# A nanobody against a phosphate-binding protein

The starting design is a 120-residue nanobody (VHH) that sits against a largely helical, lysine-rich face of its target, a phosphate ABC transporter substrate-binding protein from Colwelliaceae. None of these binders has been made or tested, so all structures and outcomes are computed.

Target sequence: MNKLKLLLLSSCFTAFSSQAVTVIVHPSNADALDKKAVKKIFLGKTKKFPNGDEAIPIDLKSGQLRGDFLKAVVGKSESQFKAYWSKLVFTGKGQAPRSVDSEAEIVDLISKNPNLIGYVSDGAVNDSVKSVGQF

Starting design: EVQLVESGGGVVQPGGSLRLSCAASGFTFSKHPMYWYRQAAGIERELIAAIKEDGSTWYVDSVKGRFTISRDNSENTMYLQMNSLRAEDTGLYYCATSEYFEDEEPFDYWGQGTLVTVSS

Predicted starting complex, target first:
């Protein structure tokens, strides 16, 4: 009876934590980045990692993972994020992050360039990139 | 105090036209970009048109060629001319402007919205 109740509680906890977004950088990047630092990079409020190197955000073109990242890390819906960057680009105050079609492409790009930062699902992380946080 | 007041909404048949106005006060209107947003039922607000201080314009693809944003700096008023209206254009229309800060997110100012209903 107690073990069955414990199993049900485990199921409930698993359901609440079923999707996480992992932020990744090149393995040579030694920085510790919190959510606030990642948000600033994706909003163009900073153009550098804490170590002073150029930080270049890579986005996905669409999908549930993108919506989850924007909400959890950036604090914006897809519509809000589109409006934010459309206005900045239109007024000459910035350039929107480059976007790509897939998580595999994000991993590939970041594995080759230490200035990139991006996000993937936990299952897409491999030894060619470094996780800086799950959010 | 920034204030934005939309007007000109109403009920119109498909293919019809409406002209929305946004009266602005509390800031130097001629020095700020201005925006129109649209909110359909059950959907988050969408930026649909923008106009810079110099009159340059931007439109989302779904309204290009049908909607025209304009401004009259002498009257502190922005307009949205909406032609060839479709059922999917139904929604609340908001005028907006944004204030930008170096180390903070932009602050958005909104009107209360004006309702546009496109129905047969």
């Amino acid at each position: 009876m107690n073990k069955l109740k414990l199993l049900l509680l485990s199921s409930c906890f698993t359901a609440f934590s079923s999707q996480a977004v992992t932020v990744i950088v090149h393995p040579s990047n030694a920085d510790a980045l919190d959510k606030k630092a990642v948000k600033k990079i994706f909003l163009g409020k900073t153009k550098k990692f804490p170590n002073g190197d150029e930080a270049i955000p890579i986005d996905l073109k669409s999908g549930q993972l993108r919506g989850d990242f924007l909400k959890a890390v950036v604090g914006k819906s897809e519509s809000q994020f589109k409006a934010y960057w459309s206005k900045l680009v239109f007024t000459g105050k910035g350039q929107a992050p480059r976007s790509v079609d897939s998580e595999a492409e994000i991993v590939d790009l970041i594995s080759k360039n230490p200035n990139l930062i991006g996000y993937v699902s936990d299952g897409a992380v491999n030894d060619s990139v470094k996780s800086v946080g799950q959010f | 105090e920034v204030q934005l007041v939309e007007s000109g909404g109403g009920v119109v048949q498909p293919g019809g036209s409406l002209r929305l106005s946004c009266a602005a006060s509390g800031f130097t209107f001629s020095k700020h970009p201005m925006y129109w947003y649209r909110q359909a039922a059950g959907i988050e607000r969408e930026l649909i048109a923008a106009i810079k201080e110099d009159g340059s314009t931007w439109y989302v693809d779904s309204v290009k060629g049908r909607f025209t944003i304009s401004r009259d700096n002498s009257e502190n008023t922005m307009y949205l001319q909406m032609n060839s209206l479709r059922a999917e254009d139904t929604g609340l229309y908001y005028c907006a402007t944004s204030e930008y800060f170096e180390d903070e997110e932009p602050f958005d100012y909104w009107g209360q919205g004006t309702l546009v209903t496109v129905s047969s």

Numbering is sequential along each chain, not by an antibody scheme, and residues belong to the binder unless marked as the target's.

In CDR2, Ala50, Lys52 and Trp58 gather around target Phe90, while Pro33 of CDR1 rests on target Thr91. Tyr35, Tyr37, Ser98 and Asp108 converge on target Lys87. CDR3 also reaches target Lys39, Leu43, Lys45 and Tyr84, among others, and the framework meets target Ser77, Ser79 and Ala83.

## CDR3 and the edges of the interface

Trial 1. Would changing Lys31 to Ser and Glu105 to Tyr strengthen the binder's grip?

Prediction: No, it greatly weakens the modelled grip. Lys31 has no lasting target contact, whereas Glu105 forms salt bridges with target Lys39 and Lys76 and lies against target Leu43. Tyrosine cannot supply that charge, but the variant cannot be placed reliably, so the cause is uncertain. The starting design stays.

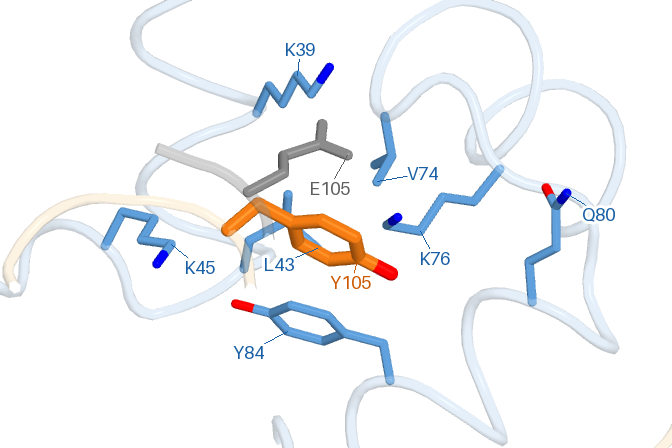
Glu105 to Tyr, overlaid on the earlier pose, with the old side chain gray, the new one orange and target residues, including Lys39, Leu43 and Lys76, blue. Here and below, any dashes link polar atoms that lie close in one sampled model; some don't hold up in repeat predictions, and the text doesn't count them.

Trial 2. Is the variant with Thr57 to Asp, Ser98 to Thr and Glu105 to Tyr predicted to be the better binder?

Prediction: Yes, it is predicted better and becomes the best design so far. Position 57 still only grazes target Phe90, and Thr98 keeps the hydrogen bond to target Lys87. Tyr105 trades the salt bridges for packing against target Lys39, Leu43 and Lys45. An aromatic ring may suit the leucine and the lysines' long hydrocarbon stems, though no single change can take the credit.

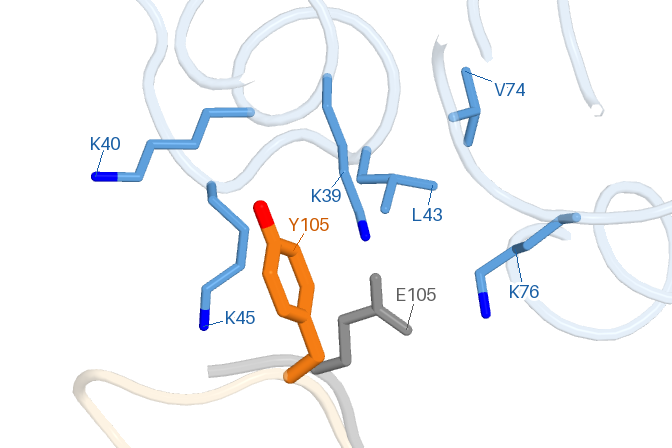
Glu105 to Tyr beside target Lys39, Leu43, Lys45 and Lys76.

## Around target Phe90, Thr91 and Lys87

Trial 3. Are Lys52 to Asn and Asp57 to Thr favourable changes for binding?

Prediction: Yes, the pair is computed to be favourable, and both are carried forward. Asn52 stays against target Phe90 without the hydrogen bond that lysine makes to its backbone. Position 57 returns to threonine and remains marginal. A shorter, neutral residue at 52 may suit this lysine-rich face, but its effect is not isolated.

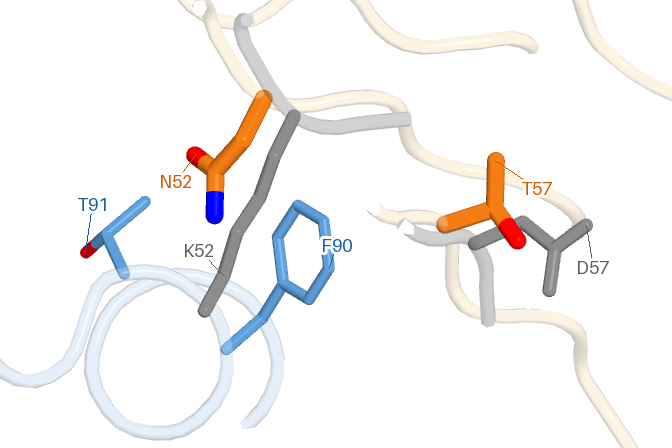
Lys52 to Asn and Asp57 to Thr near target Phe90 and Thr91.

Trial 4. Is the interaction likely to be reinforced by Pro33 to Asn and Glu104 to Thr?

Prediction: No, it is likely to be severely undermined. In the best design so far, Pro33 leans on target Thr91 and Glu104 makes a backbone hydrogen bond to target Lys45. No dependable arrangement emerges for the variant. Replacing proline's rigid ring with a polar amide may loosen CDR1, and the lost negative charge could also matter.

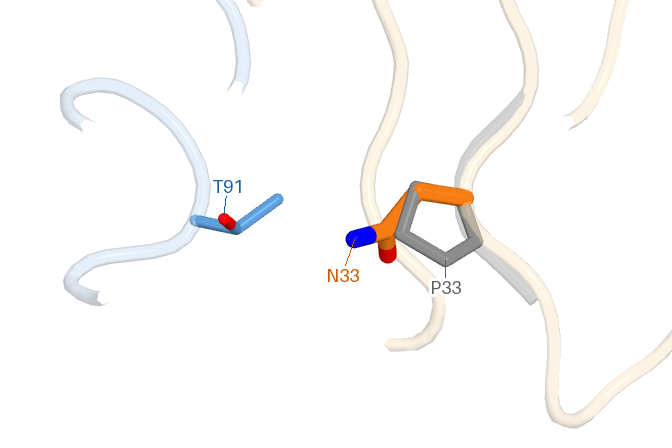
Pro33 to Asn beside target Thr91, overlaid on the earlier pose.

Trial 5. Would Tyr35 to Phe, Ser56 to Arg and Thr98 to Ser tighten the hold on the target?

Prediction: No, the expected hold is far weaker. Tyr35 lies along target Lys87, Thr98 hydrogen-bonds to it, and Ser56 just brushes target Phe90. The variant's contacts are unresolved. Trimming a hydroxyl and a methyl may disturb the fit around the lysine, while arginine brings positive charge toward an already positive surface.

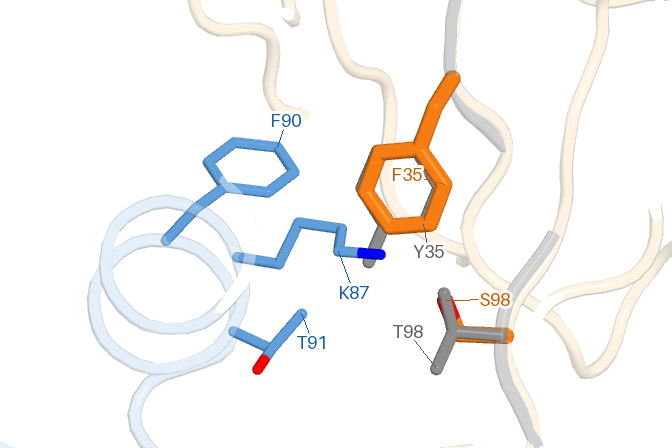
Tyr35 to Phe and Thr98 to Ser near target Lys87, Phe90 and Thr91, overlaid on the earlier pose.

Trial 6. Do Asn52 to Ile and Asp108 to Lys give a better predicted binder?

Prediction: No, a far worse one. Beforehand, Asn52 touches target Phe90 and Asp108 forms a salt bridge with target Lys87. Afterwards, the binder has no convincing placement. Charge reversal at 108 plausibly turns attraction into repulsion, although isoleucine may share the blame.

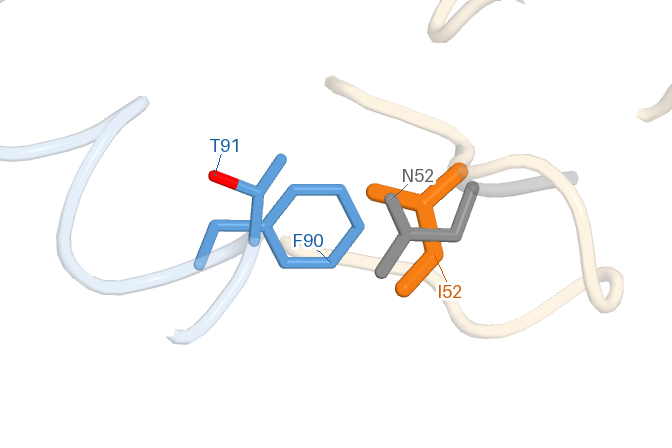
Asn52 to Ile near target Phe90 and Thr91, overlaid on the earlier pose.

## CDR2 and CDR3 at target Phe90, Tyr84 and Lys45

Trial 7. Could Ala50 to Glu and Pro106 to Glu count as favourable for binding?

Prediction: No, they are modelled as strongly unfavourable. Ala50 sits against target Phe90 and Pro106 against target Tyr84, each a compact nonpolar residue meeting an aromatic one. The variant finds no clear position. Glutamate may be costly to bury at such sites, even with target lysines in the neighbourhood.

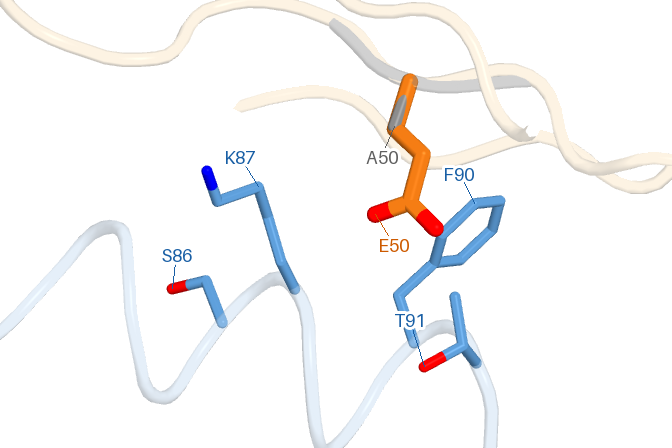
Ala50 to Glu near target Ser86, Lys87 and Phe90, overlaid on the earlier pose.

Trial 8. Are Tyr105 to Ser and Pro106 to Phe likely to reinforce the interaction?

Prediction: No, they are likely to undermine it badly. Tyr105 spans target Lys39, Leu43 and Lys45, and Pro106 meets target Tyr84. With no trustworthy model of the new complex, one can only infer that serine covers too little surface, or that phenylalanine crowds the site and frees a bend held by proline.

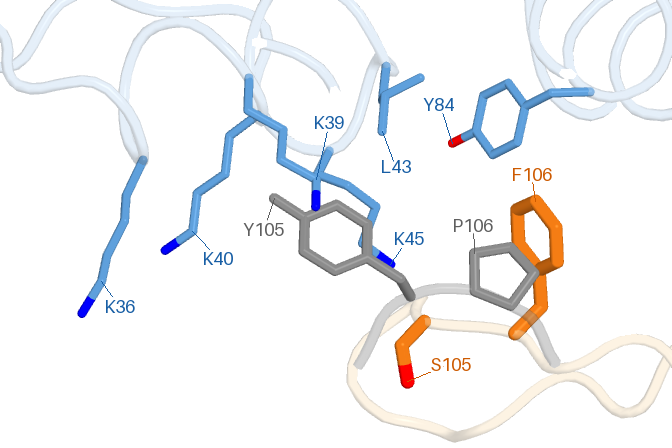
Tyr105 to Ser and Pro106 to Phe near target Lys39, Leu43, Lys45 and Tyr84, overlaid on the earlier pose.

Trial 9. Would Asn52 to Ser and Phe101 to Thr strengthen the grip?

Prediction: No, they weaken the computed grip. Ser52 keeps the contact with target Phe90, but Thr101 hardly reaches target Lys45, with which Phe101 makes a backbone hydrogen bond. The large side chain may help position the loop for that bond, though serine's contribution cannot be separated out.

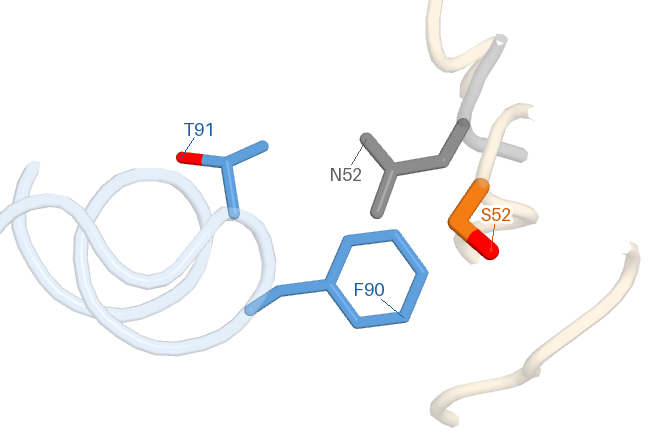
Asn52 to Ser beside target Phe90 and Thr91.

Trial 10. Is the variant with Asn52 to Tyr and Tyr105 to His predicted to bind better?

Prediction: No, it is predicted far worse. Asn52 adjoins target Phe90 and Tyr105 covers the patch around target Leu43, but the variant's placement is too uncertain to trace either contact. Tyrosine may be too bulky at 52, and the smaller, more polar histidine may cover the patch poorly.

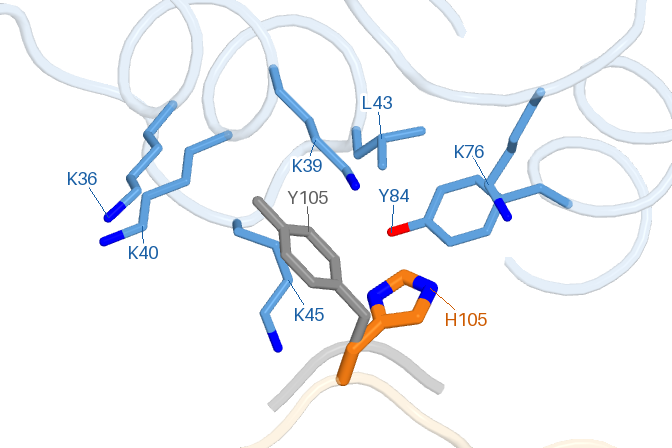
Tyr105 to His near target Lys39, Leu43 and Lys45, overlaid on the earlier pose.

Trial 11. Is it favourable to change Asn52 to Pro and Pro106 to Leu?

Prediction: No, it is expected to be highly unfavourable. The original residues meet target Phe90 and Tyr84 respectively, and the variant has no settled fit. Proline restricts the backbone, so adding one to CDR2 and removing one from CDR3 could reshape both loops.

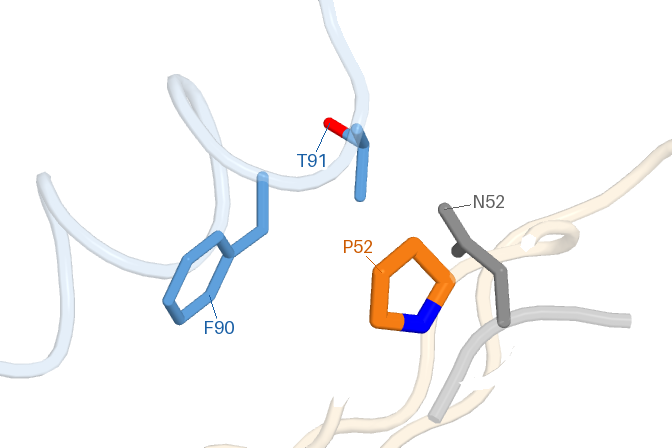
Asn52 to Pro beside target Phe90 and Thr91.

Trial 12. Is the interaction likely to gain from Ile51 to Leu, Thr98 to Ser and Tyr105 to Phe?

Prediction: No, it is likely to suffer greatly. Ile51 skims target Phe90, Thr98 hydrogen-bonds to target Lys87, and Tyr105 lies over the target's Leu43 patch. The variant yields no reliable complex. All three changes are conservative, and serine makes the same bond in the starting design, so the contacts do not explain so large a loss.

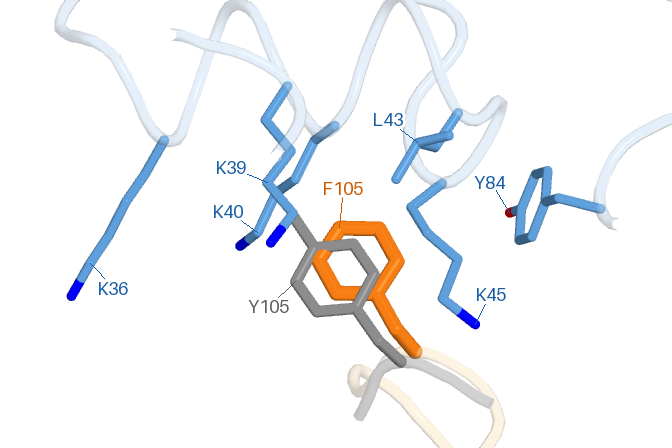
Tyr105 to Phe near target Lys39, Leu43 and Lys45.

## CDR1, CDR2 and the target helix bearing Phe90

Trial 13. Would Ile51 to Phe and Asn52 to Val give a firmer grip?

Prediction: No, the modelled grip is much weaker. Ile51 has only a glancing contact with target Phe90, while Asn52 rests against it. Where the variant sits is unclear. A bulky ring at 51 might distort CDR2, and valine lacks asparagine's polar amide.

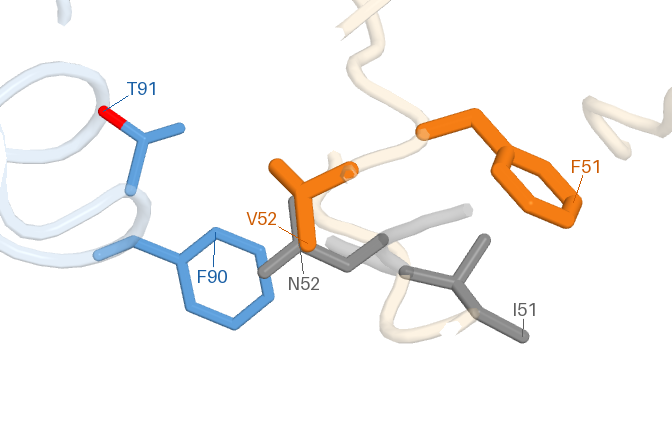
Asn52 to Val and Ile51 to Phe near target Phe90 and Thr91.

Trial 14. Do Lys31 to Ser and Trp58 to Met make a better predicted binder?

Prediction: Yes, and the variant becomes the best design so far. Position 31 makes no stable target contact before or after. Trp58 touches target Ser86 and Phe90, whereas Met58 keeps only the latter. In this design, Asn52 also hydrogen-bonds to the backbone of target Phe90. Flexible methionine may let CDR2 settle around the ring, and removing a positive charge may help, but neither change is tested alone.

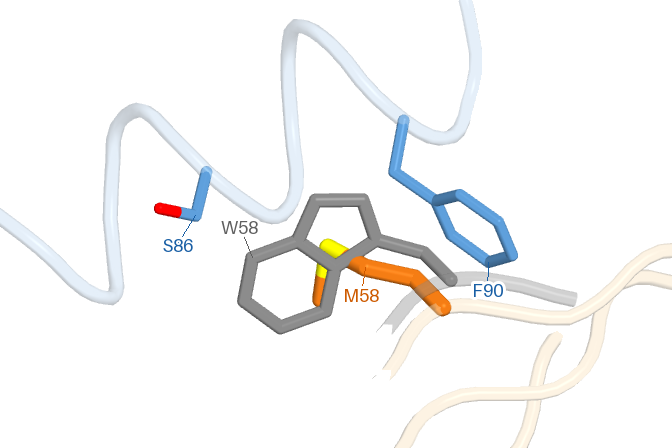
Trp58 to Met beside target Ser86 and Phe90.

Trial 15. Are Asn52 to Leu and Asp108 to Gln favourable for binding?

Prediction: No, they are computed to be very unfavourable. Leucine's side chain cannot replace Asn52 as a hydrogen-bond partner for the backbone of target Phe90, and neutral glutamine cannot keep Asp108's salt bridge to target Lys87. Either loss could explain why the variant lacks a credible placement.

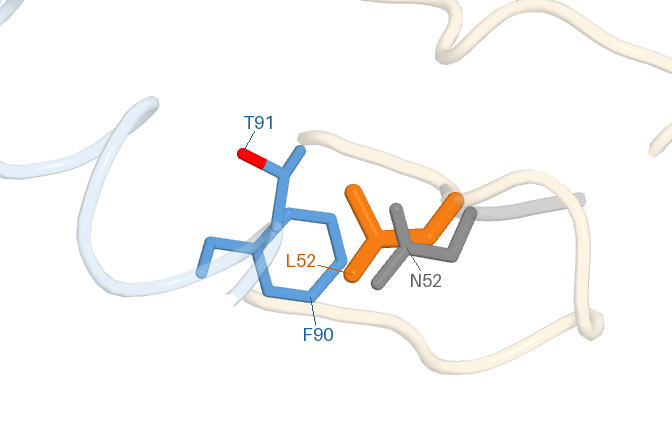
Asn52 to Leu near target Phe90 and Thr91, overlaid on the earlier pose.

Trial 16. Is the interaction likely to be reinforced by Tyr35 to Ala, Asn52 to Ile and Ser56 to Phe?

Prediction: No, it is likely to be sharply undermined. Tyr35 flanks target Lys87, Asn52 bonds to and rests on target Phe90, and Ser56 is at that residue's fringe. The new contacts cannot be established. Alanine probably leaves a gap beside the lysine, while the other changes swap polar groups for hydrophobic bulk.

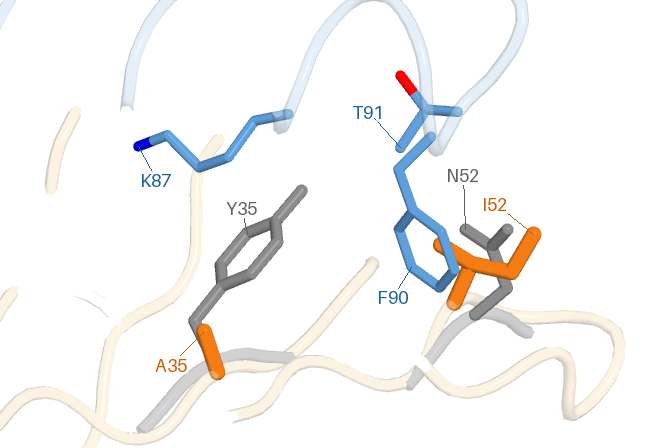
Asn52 to Ile and Tyr35 to Ala near target Lys87, Phe90 and Thr91, overlaid on the earlier pose.

Trial 17. Would Pro33 to His and Ala50 to Val strengthen the binder's hold?

Prediction: No, the expected hold is far weaker. Pro33 and Ala50 fit against target Thr91 and Phe90 respectively, and the variant has no well-defined position. Both replacements are larger, which suggests that there is little spare room against this helix.

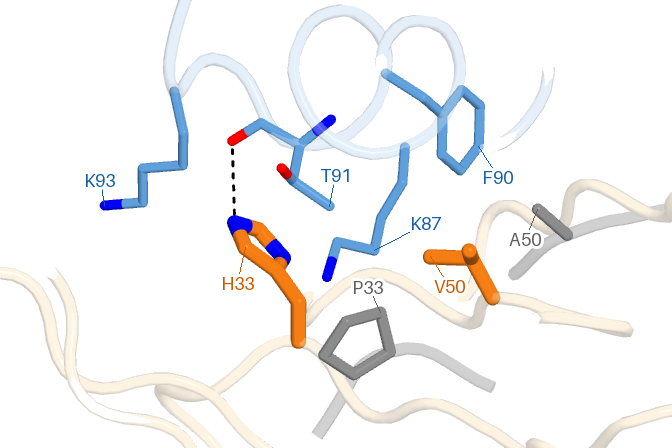
Ala50 to Val and Pro33 to His near target Lys87, Phe90, Thr91 and Lys93.

## The whole interface

The best design overall comes from trial 14. It carries Lys31 to Ser, Lys52 to Asn, Trp58 to Met, Ser98 to Thr and Glu105 to Tyr. It is predicted to bind far better than the starting design, with moderate confidence in the modelled interface.

Final design: EVQLVESGGGVVQPGGSLRLSCAASGFTFSSHPMYWYRQAAGIERELIAAINEDGSTMYVDSVKGRFTISRDNSENTMYLQMNSLRAEDTGLYYCATTEYFEDEYPFDYWGQGTLVTVSS

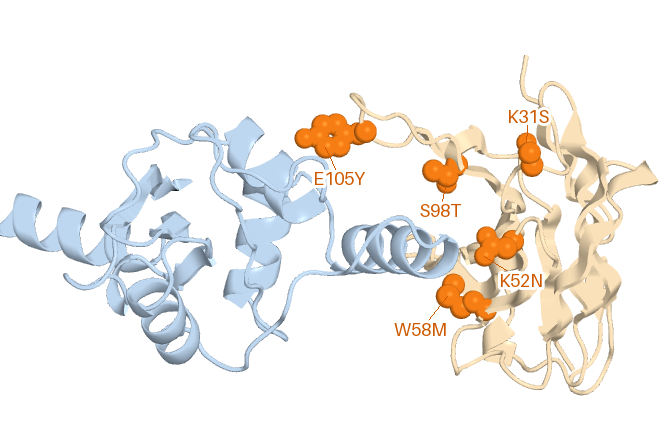
The final complex, with the target pale blue, the binder pale orange and side chains that differ from the start as orange spheres.

Ser31 and Tyr105 fare badly together in trial 1, yet both appear here, so context evidently matters. Because every trial combines changes, preferences at single positions remain inferences.

Around target Phe90 and Thr91, the predictions favour compact Pro33 and Ala50, a small polar amide at 52 and flexible, nonpolar Met58. Around target Lys87, they favour Tyr35 for packing, the hydroxyls of Tyr37 and Thr98 for hydrogen bonds, and a negative charge at 108. In CDR3, they favour tyrosine at 105 over the target's Leu43 patch, Pro106 against target Tyr84, and a loop that preserves its backbone bonds to target Lys45. They argue against enlarging 33 or 50, placing hydrophobic residues at 52, replacing Pro106 or removing the charge of Asp108.